# Reshaping an antibody against the Veg protein

The target was the Veg protein from Bacillota: MPDYNAIGEIKDSLEQCVGKKIKLKANGGRKKVIEKEGILENTYPSLFIIRVDESSFSQRFTFNYADVLTKTVELTLIDDKQWNLAAK

The starting antibody Fv (H: and L: mark its heavy and light chains, target residues have no prefix, and each chain is numbered sequentially): VH: EVQLVESGGGVVQPGRSLRLSCAASGFDFKLFTMHWVRQAPGKGLEWVAVIFFGDEIKYYADSVKGRFTISRDNSKSTLYLQMNNLRAEDTAVYYCARDPDVNPGGAIQITYEFEYWGQGTLVTVSS VL: QSVLTQPPSVSAAPGQKVTISCSGSSSKFGGSGFSWYQQLPGTAPKLLIYDNSERPSGIPDRFSGSKSGTSATLGITGLQTGDEADYYCGTLDSSGLYMVFGGGTKLTVL

Computed backbone of the complex, before any changes:
């Protein structure tokens, strides 16, 4: 059973990252593995959403906070400065 | 075995309310995103609403927004549709449907690809 | 009018093949992929194809799907009398939050 403190800490950390670019790696269901870059769109009491914008549509991936603790989904914050370097 | 059983349909007058239920079994209900889809007699399918796993995120078709409320009771493995201010165009068979199996241990992409459906419950709105 | 256009009906003899088209009215639809549903008379719909061309477990390979641009096609080969049903395509809008279905195609097996 996950420690409630550990889940709360993950939730607090993700709340601070709402709106930021995130790389996710997870099993996509139906035996797919996904690696995607998206935006942490929002956090909710029991789940969070990552929005992945494609050229003509948006996908949404939802996870509970325990999925991060168990590494069922792996999240990496993407540094915005890397994107700004391409503009020079 | 996955089973979805709708109930609560009936004949009602316009402006009245009904609450539909969908009893789920054979899977861990709380981990799945659930949908309502309706079909007017002799017509095609119309998606009505979604509730994400948990119970916090809901979206509705424009045709029902403001009048219908999707909800769930995970302790009873039951999905609900509260239908207020019913109109004649709400006459339909209402199906509950399950989003794909993406839990646990898999990504939870909500894809609206309905592998499991109930047999439906008929709502008739007539004056 | 449905935003996904399907022919109202198609027909073919047992053993033949048939295709059913599904055309999006704009580029706002179909980017997420198309699904196909079979509805036998008096029954709930059944998923035949997801993600344009994938078959759920238990769906025979004589059912096939494909996508080109904003359009999708369901193919059925080796037609059987039990295939007589209504067929619906479905997809999400560009936001990824709202589902739309085609108007449906009645398949008659002569």
């Amino acid at each position: 059973m996950p420690d409630y403190n550990a889940i709360g800490e993950i939730k607090d950390s993700l709340e601070q990252c709402v709106g930021k670019k995130i790389k996710l790696k997870a099993n996509g269901g139906r035996k797919k593995v996904i690696e995607k870059e998206g935006i942490l769109e929002n956090t909710y009491p029991s789940l969070f959403i990552i929005r992945v914008d494609e050229s003509s549509f948006s996908q949404r991936f939802t996870f509970n906070y325990a999925d991060v603790l168990t590494k069922t989904v792996e999240l990496t914050l993407i540094d915005d400065k890397q994107w700004n370097l391409a503009a020079k | 075995e996955v089973q979805l059983v709708e109930s609560g349909g009936g004949v009602v007058q316009p402006g009245r309310s009904l609450r539909l239920s969908c009893a789920a079994s054979g899977f861990d209900f709380k981990l799945f995103t659930m949908h309502w889809v309706r079909q007017a007699p002799g017509k095609g399918l119309e998606w009505v609403a979604v509730i994400f796993f948990g119970d916090e995120i809901k979206y509705y078709a424009d045709s029902v927004k403001g009048r219908f409320t999707i909800s769930r009771d995970n302790s009873k493995s039951t999905l609900y549709l509260q239908m207020n201010n019913l109109r004649a165009e709400d006459t339909a068979v209402y199906y509950c449907a399950r989003d794909p199996d993406v839990n646990p241990g898999g990504a939870i992409q909500i894809t609206y690809e309905f592998e499991y459906w109930g047999q439906g419950t008929l709502v008739t709105v007539s004056s | 009018q449905s935003v996904l256009t399907q022919p109202p009906s198609v027909s073919a003899a047992p053993g033949q093949k048939v295709t059913i088209s599904c055309s999006g009215s704009s580029s706002k639809f179909g980017g997420s992929g198309f699904s196909w549903y079979q509805q036998l008379p008096g029954t709930a719909p059944k998923l035949l194809i997801y993600d344009n061309s994938e078959r759920p477990s238990g769906i025979p390979d004589r059912f096939s799907g494909s996508k080109s641009g904003t359009s999708a096609t369901l193919g059925i080969t080796g037609l059987q009398t039990g295939d007589e049903a209504d067929y619906y395509c479905g997809t999400l809008d560009s936001s990824g939050l709202y589902m739309v279905f085609g108007g449906g195609t009645k398949l008659t097996v002569l």

All structures and binding effects described here are computational judgments from a structure prediction model, and none was measured.

## Trial 1

H:E56->D/H:D101->N/H:Q109->L made the modelled interaction much stronger, and the variant became the current lead. In CDR-H3, leucine 109 kept glutamine's contact with F61 and added Q59, plausibly offering the aromatic ring a better nonpolar partner. H:N101 no longer brushed G29 and R30.

The pose shifted, and in CDR-H2 the shorter H:D56 let go of Y44, P45 and S46, while H:D55 took over the Y44 contact and the hydrogen bonding to S46. No single replacement can be credited.

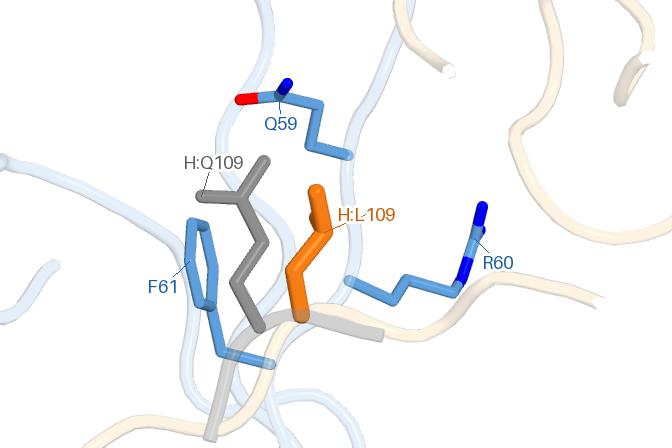
H:Q109->L beside Q59, R60 and F61, with the old side chain gray, the new one orange and target residues blue. Here and below, any dashes link polar atoms that lie close in one sampled model; the text counts only contacts that most of the models share.

## Trial 2

H:D55->F/H:L109->Y was expected to reduce affinity sharply. The variant could not be placed reliably on the target. Phenylalanine cannot reproduce the aspartate's hydrogen bonds to S46, and tyrosine may have been too bulky for leucine's place against Q59 and F61.

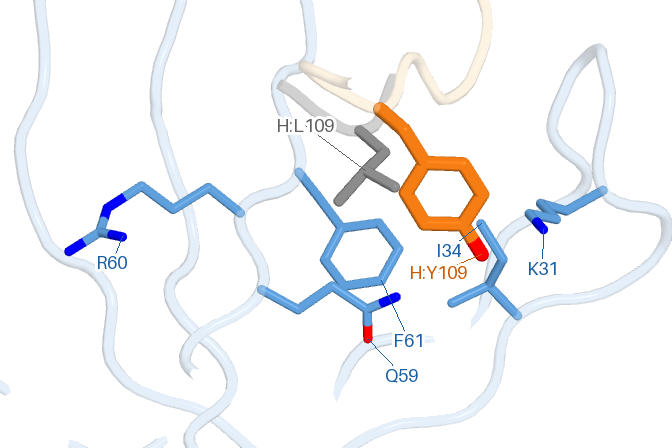
H:L109->Y with K31, I34, Q59, R60 and F61.

## Trial 3

With H:I108->Q/L:L97->P, the design was expected to be a stronger binder, and both replacements were kept. H:Q108 retained the backbone hydrogen bond to T62, and proline in CDR-L3 rested against R60 as leucine had.

The contacts changed elsewhere: H:A107 reached F61, L:S94 gained a hydrogen bond to the S58 backbone, and H:D56 met Y44 as H:D55 left Y44 and S46. This suggests that the loops settled differently, perhaps helped by proline's rigidity.

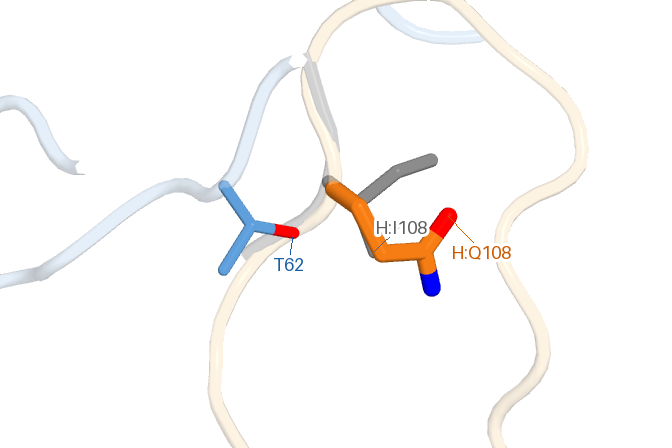
H:I108->Q next to T62.

## Trial 4

H:A107->M/L:S27->G was expected to enhance affinity and gave the new current lead. Alanine 107 had touched F61 and F63 and formed a backbone hydrogen bond with N27. Methionine gave up that bond but kept both rings and extended to L24, A26, I34 and K36. Its long, flexible side chain seems well suited to this largely hydrophobic patch.

In CDR-L1, glycine dropped serine's faint contacts with S56 and F57, while neighboring L:K28 met F57. H:N103 also gained a hydrogen bond to N64, so methionine's packing may be only part of the explanation.

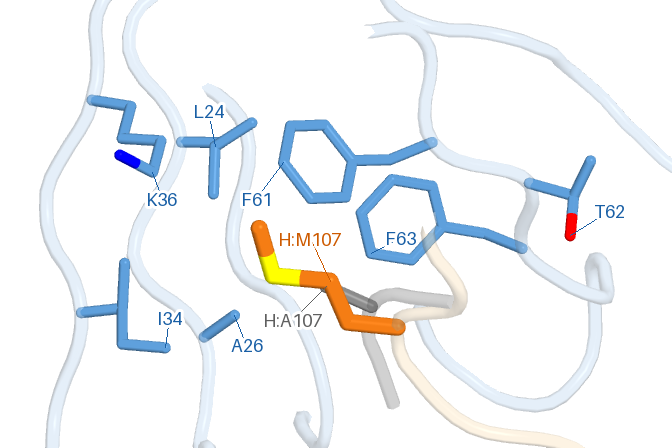
H:A107->M among L24, A26, I34, K36, F61 and F63.

## Trial 5

The modelled interaction became far weaker with H:I57->F/H:N103->I/H:Q108->L, and no dependable binding arrangement emerged. H:I57 had fitted against Y44, L47 and I49, where a ring may have been too large. Isoleucine at H:103 could not supply asparagine's hydrogen bond to N64. H:Q108 had bonded through its backbone, which leucine could in principle have preserved.

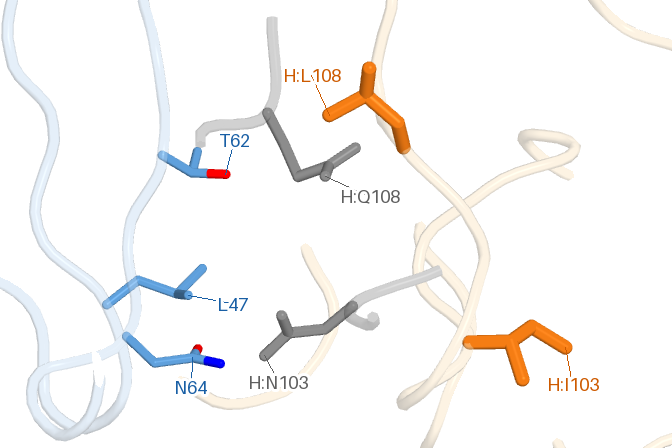
H:Q108->L and H:N103->I, laid onto the earlier design's pose, near L47, T62 and N64.

## Trial 6

L:F29->M/L:S95->G produced what was expected to be a weaker binder. Methionine lost phenylalanine's glancing contacts with S56 and F57, and neither residue at L:95 engaged the target consistently. Such small differences in contact do not explain the result.

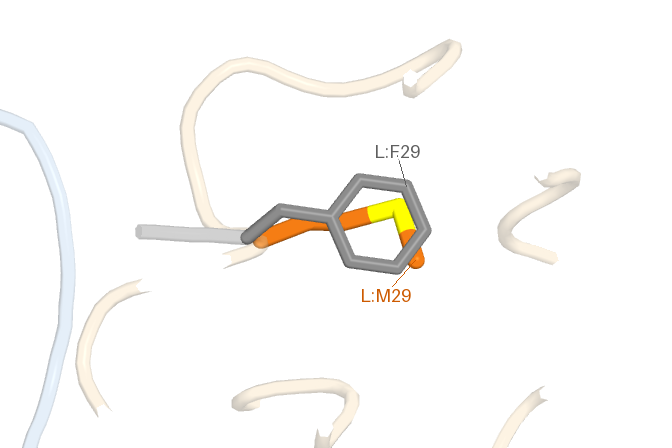
L:F29->M, with no target residue close enough to be drawn.

## Trial 7

H:M107->A/H:Q108->T/H:L109->Q weakened the modelled interaction. Alanine held on to F63 alone, vacating the rest of methionine's patch. Threonine preserved the backbone pairing with T62 and added further hydrogen bonding there, while glutamine still lay against Q59 and F61. The lost packing at H:107 is therefore the likeliest cause, though it was not tested alone.

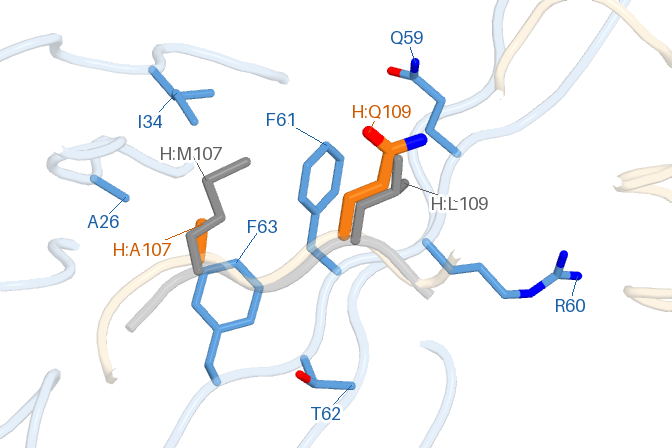
H:M107->A and H:L109->Q with A26, I34 and Q59 through F63.

## Trial 8

For H:F53->L/L:F29->L, the prediction was reduced affinity. The ring of H:F53 had leaned on L47, which the smaller leucine only grazed, and L:L29 made no lasting contact. The bond from H:N103 to N64 and the contact between L:K28 and F57 also disappeared. New light-chain contacts with S56 and F57 apparently did not compensate.

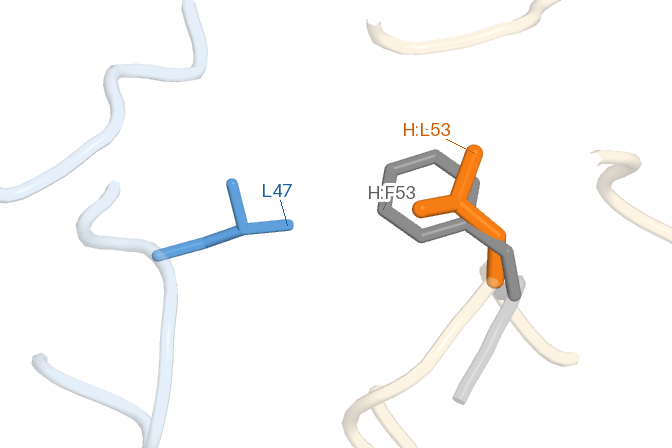
H:F53->L beside L47.

## Trial 9

The H:I110->L/L:S95->Y variant was expected to bind more weakly than the current lead. Leucine kept isoleucine's backbone bond to R60 and its packing against R60 and T62. L:Y95 added a backbone hydrogen bond to R60, and H:Y59 bonded to Y44, while H:I57 lost I49.

These contacts offer no clear explanation. One possibility is that isoleucine, which branches close to the backbone, better supported the extended shape of this stretch of CDR-H3.

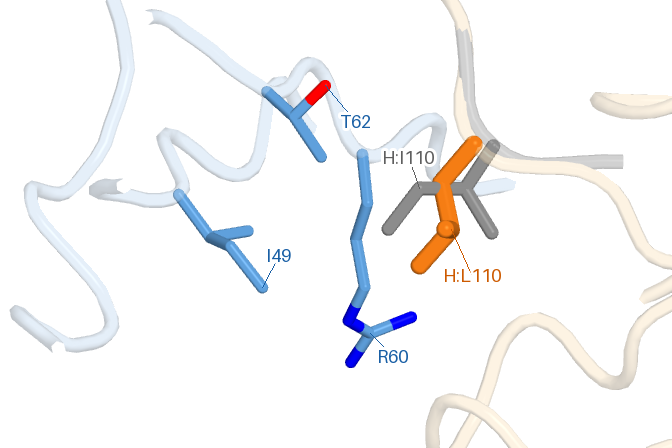
H:I110->L with I49, R60 and T62.

## Trial 10

L:F29->L/L:G31->Y was expected to reduce affinity. Tyrosine settled against F57 and Q59, but glycine's backbone hydrogen bond to Q59 was gone, as was the contact between L:K28 and F57. Leucine at L:29 again found no stable partner. Glycine may have allowed CDR-L1 a close backbone approach that the added packing could not replace.

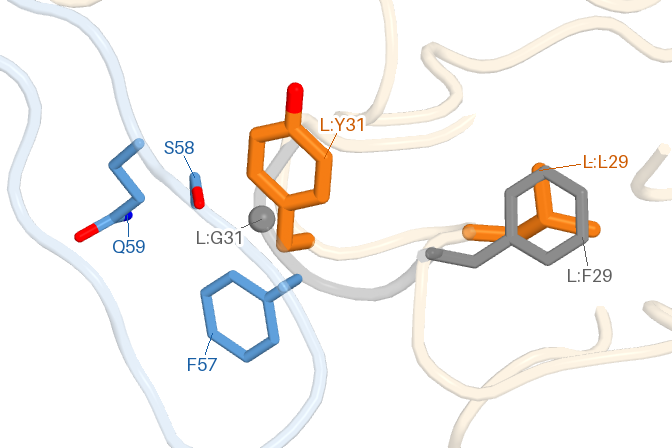
L:G31->Y and L:F29->L near F57, S58 and Q59.

## Trial 11

After H:L109->Y/L:F29->A, the modelled interaction was much weaker. As in trial 2, a variant with tyrosine at H:109 had no trustworthy placement, adding to the suspicion that the site beside Q59 and F61 disfavors a large ring. Removing most of the L:F29 side chain may also have unsettled CDR-L1.

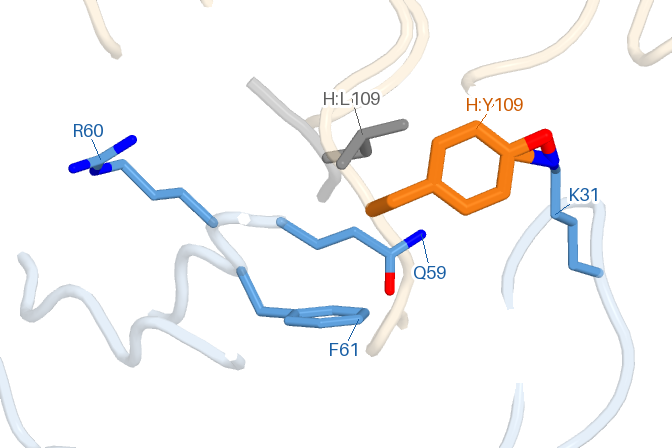
H:L109->Y alongside K31, Q59, R60 and F61.

## Trial 12

H:Y59->I/H:I110->F was expected to give a far weaker binder. Phenylalanine maintained the contacts with R60 and T62 and reached I49, while isoleucine at H:59 lost tyrosine's marginal contacts with E41, I49 and R60.

Elsewhere, H:I57 lost I49, H:M107 lost L24 and H:N103 lost its bond to N64, although H:F52 gained Y44. The larger ring may have won its place at the expense of the surrounding fit.

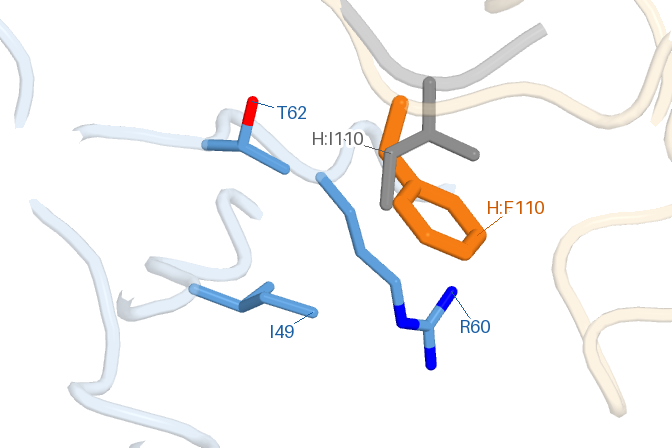
H:I110->F with I49, R60 and T62.

## Trial 13

Predicted affinity fell steeply with H:M107->F/L:G30->M. Phenylalanine kept A26, I34, F61 and F63 but traded L24 and K36 for N27 and G28. The hydrogen bonds from H:N103 to N64 and from the H:G106 backbone to D67 vanished. In the light chain, L:M30 engaged F57 as L:K28 left it.

Hydrophobicity alone seems insufficient at H:107, where a rigid ring may be unable to follow methionine's path.

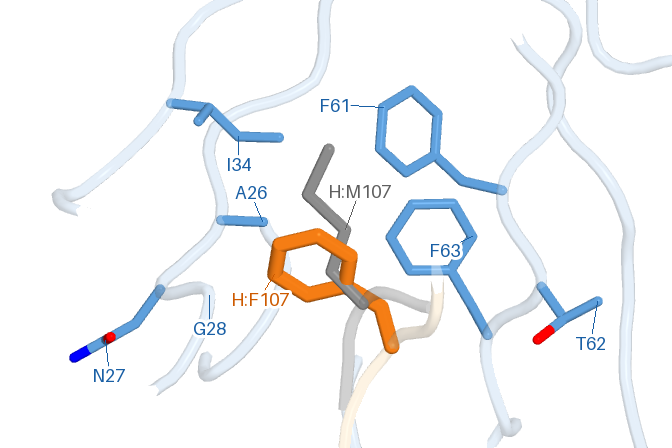
H:M107->F among A26, N27, G28, I34, F61 and F63.

## Trial 14

H:D56->N/H:N103->R/L:F29->D greatly weakened the modelled interaction and left the binding geometry uncertain. H:D56 had contacted Y44 and P45 and hydrogen-bonded to S46, and asparagine removed its charge. Arginine may have been too long to reproduce the bond from H:N103 to N64, while aspartate put a charge at the formerly hydrophobic L:29. Any of these could have contributed.

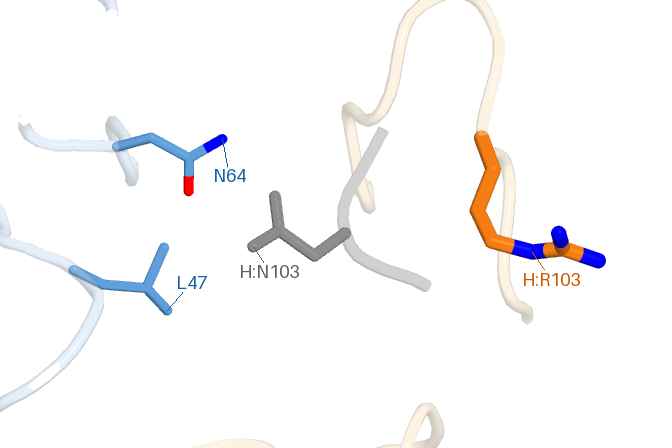
H:N103->R, laid onto the earlier design's pose, near L47 and N64.

## Trial 15

L:G31->L/L:S94->D was expected to reduce affinity substantially. No convincing complex was predicted. The original residues had formed hydrogen bonds along S58, Q59 and R60, each involving backbone atoms. Extra bulk at L:31 or a new charge at L:94 may have disrupted that close approach, even with the positive R60 nearby.

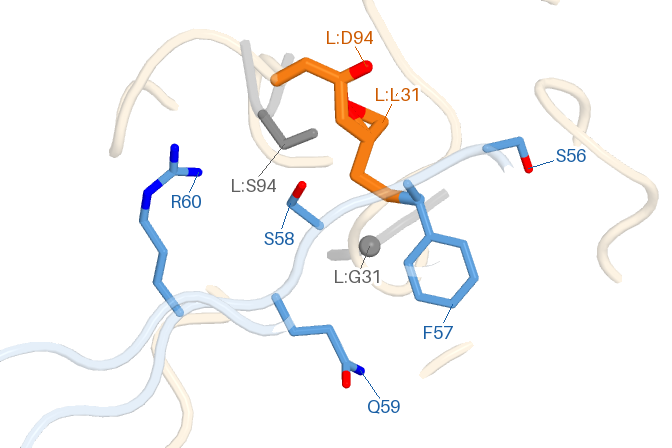
L:G31->L and L:S94->D beside the target stretch from S56 to R60.

## Trial 16

A weaker binder was expected from H:D56->Q/L:G30->F. The longer, neutral glutamine did not sustain aspartate's contacts with Y44, P45 and S46, and phenylalanine merely skimmed F57, as glycine had. L:K28 also lost F57, and L:S94 moved from S58 to F57. The added bulk seems to have bought little in return for the lost hydrogen bonds.

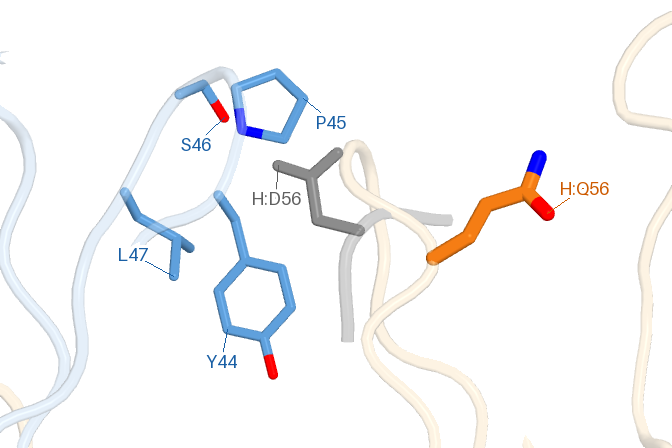
H:D56->Q with Y44, P45, S46 and L47.

## Trial 17

With H:G105->F/H:L109->F, the modelled interaction got far weaker, and the antibody's position could not be established. H:G105 had sat at the fringe of N64 and D67, where a ring might crowd the target or restrict the loop. Phenylalanine at H:109 echoed the tyrosine trials, though each aromatic replacement there came with another change.

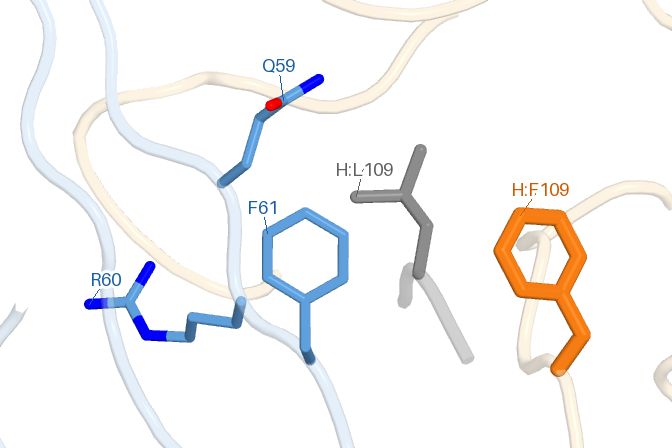
H:L109->F, laid onto the earlier design's pose, beside Q59, R60 and F61.

## The final design

The best design was the one from trial 4, expected to be a much stronger binder than the starting antibody. It carried H:E56->D/H:D101->N/H:A107->M/H:I108->Q/H:Q109->L/L:S27->G/L:L97->P.

Its sequence was: VH: EVQLVESGGGVVQPGRSLRLSCAASGFDFKLFTMHWVRQAPGKGLEWVAVIFFGDDIKYYADSVKGRFTISRDNSKSTLYLQMNNLRAEDTAVYYCARDPNVNPGGMQLITYEFEYWGQGTLVTVSS VL: QSVLTQPPSVSAAPGQKVTISCSGSSGKFGGSGFSWYQQLPGTAPKLLIYDNSERPSGIPDRFSGSKSGTSATLGITGLQTGDEADYYCGTLDSSGPYMVFGGGTKLTVL

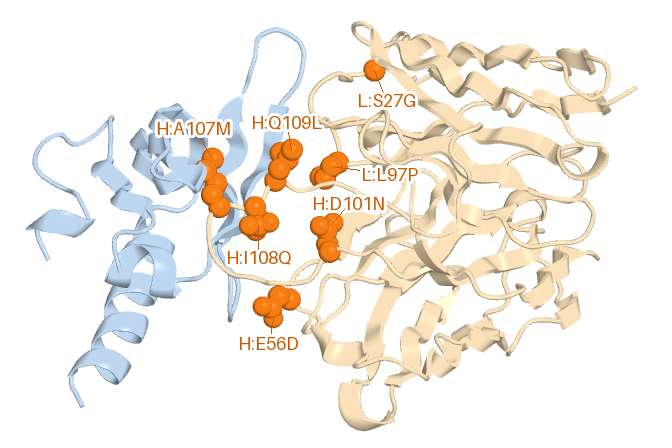
The whole final complex, with the target pale blue, the binder pale orange and side chains that differ from the start as orange spheres.

## What Veg wants from a binder

The predictions favor a CDR-H3 that runs along the target strand, with H:Q108 and H:I110 pairing backbone to backbone with T62 and R60. Around that pairing they prefer nonpolar, nonaromatic side chains: methionine at H:107 for the patch around L24, I34, F61 and F63, leucine at H:109 against Q59 and F61, and isoleucine at H:110. Since replacements always came in groups, these individual preferences are inferences.

In CDR-H2, the favored arrangement has hydrophobic H:F53 and H:I57 covering the area around L47, and a short, polar H:D56 bonding to S46. In CDR-H3, H:N103 and the H:G106 backbone add hydrogen bonds to N64 and D67. The light chain does best with small residues at L:31 and L:94 bonding along S58 to R60, flanked by L:K28 on F57 and L:P97 on R60.

The predictions argue against aromatic rings at H:107, H:109 and H:110, against bulky replacements for the glycines at H:105, L:30 and L:31, and against giving up H:N103. They also favor keeping L:F29: it made little contact with the target, yet every variant that replaced it fared worse, perhaps because it supports its own loop.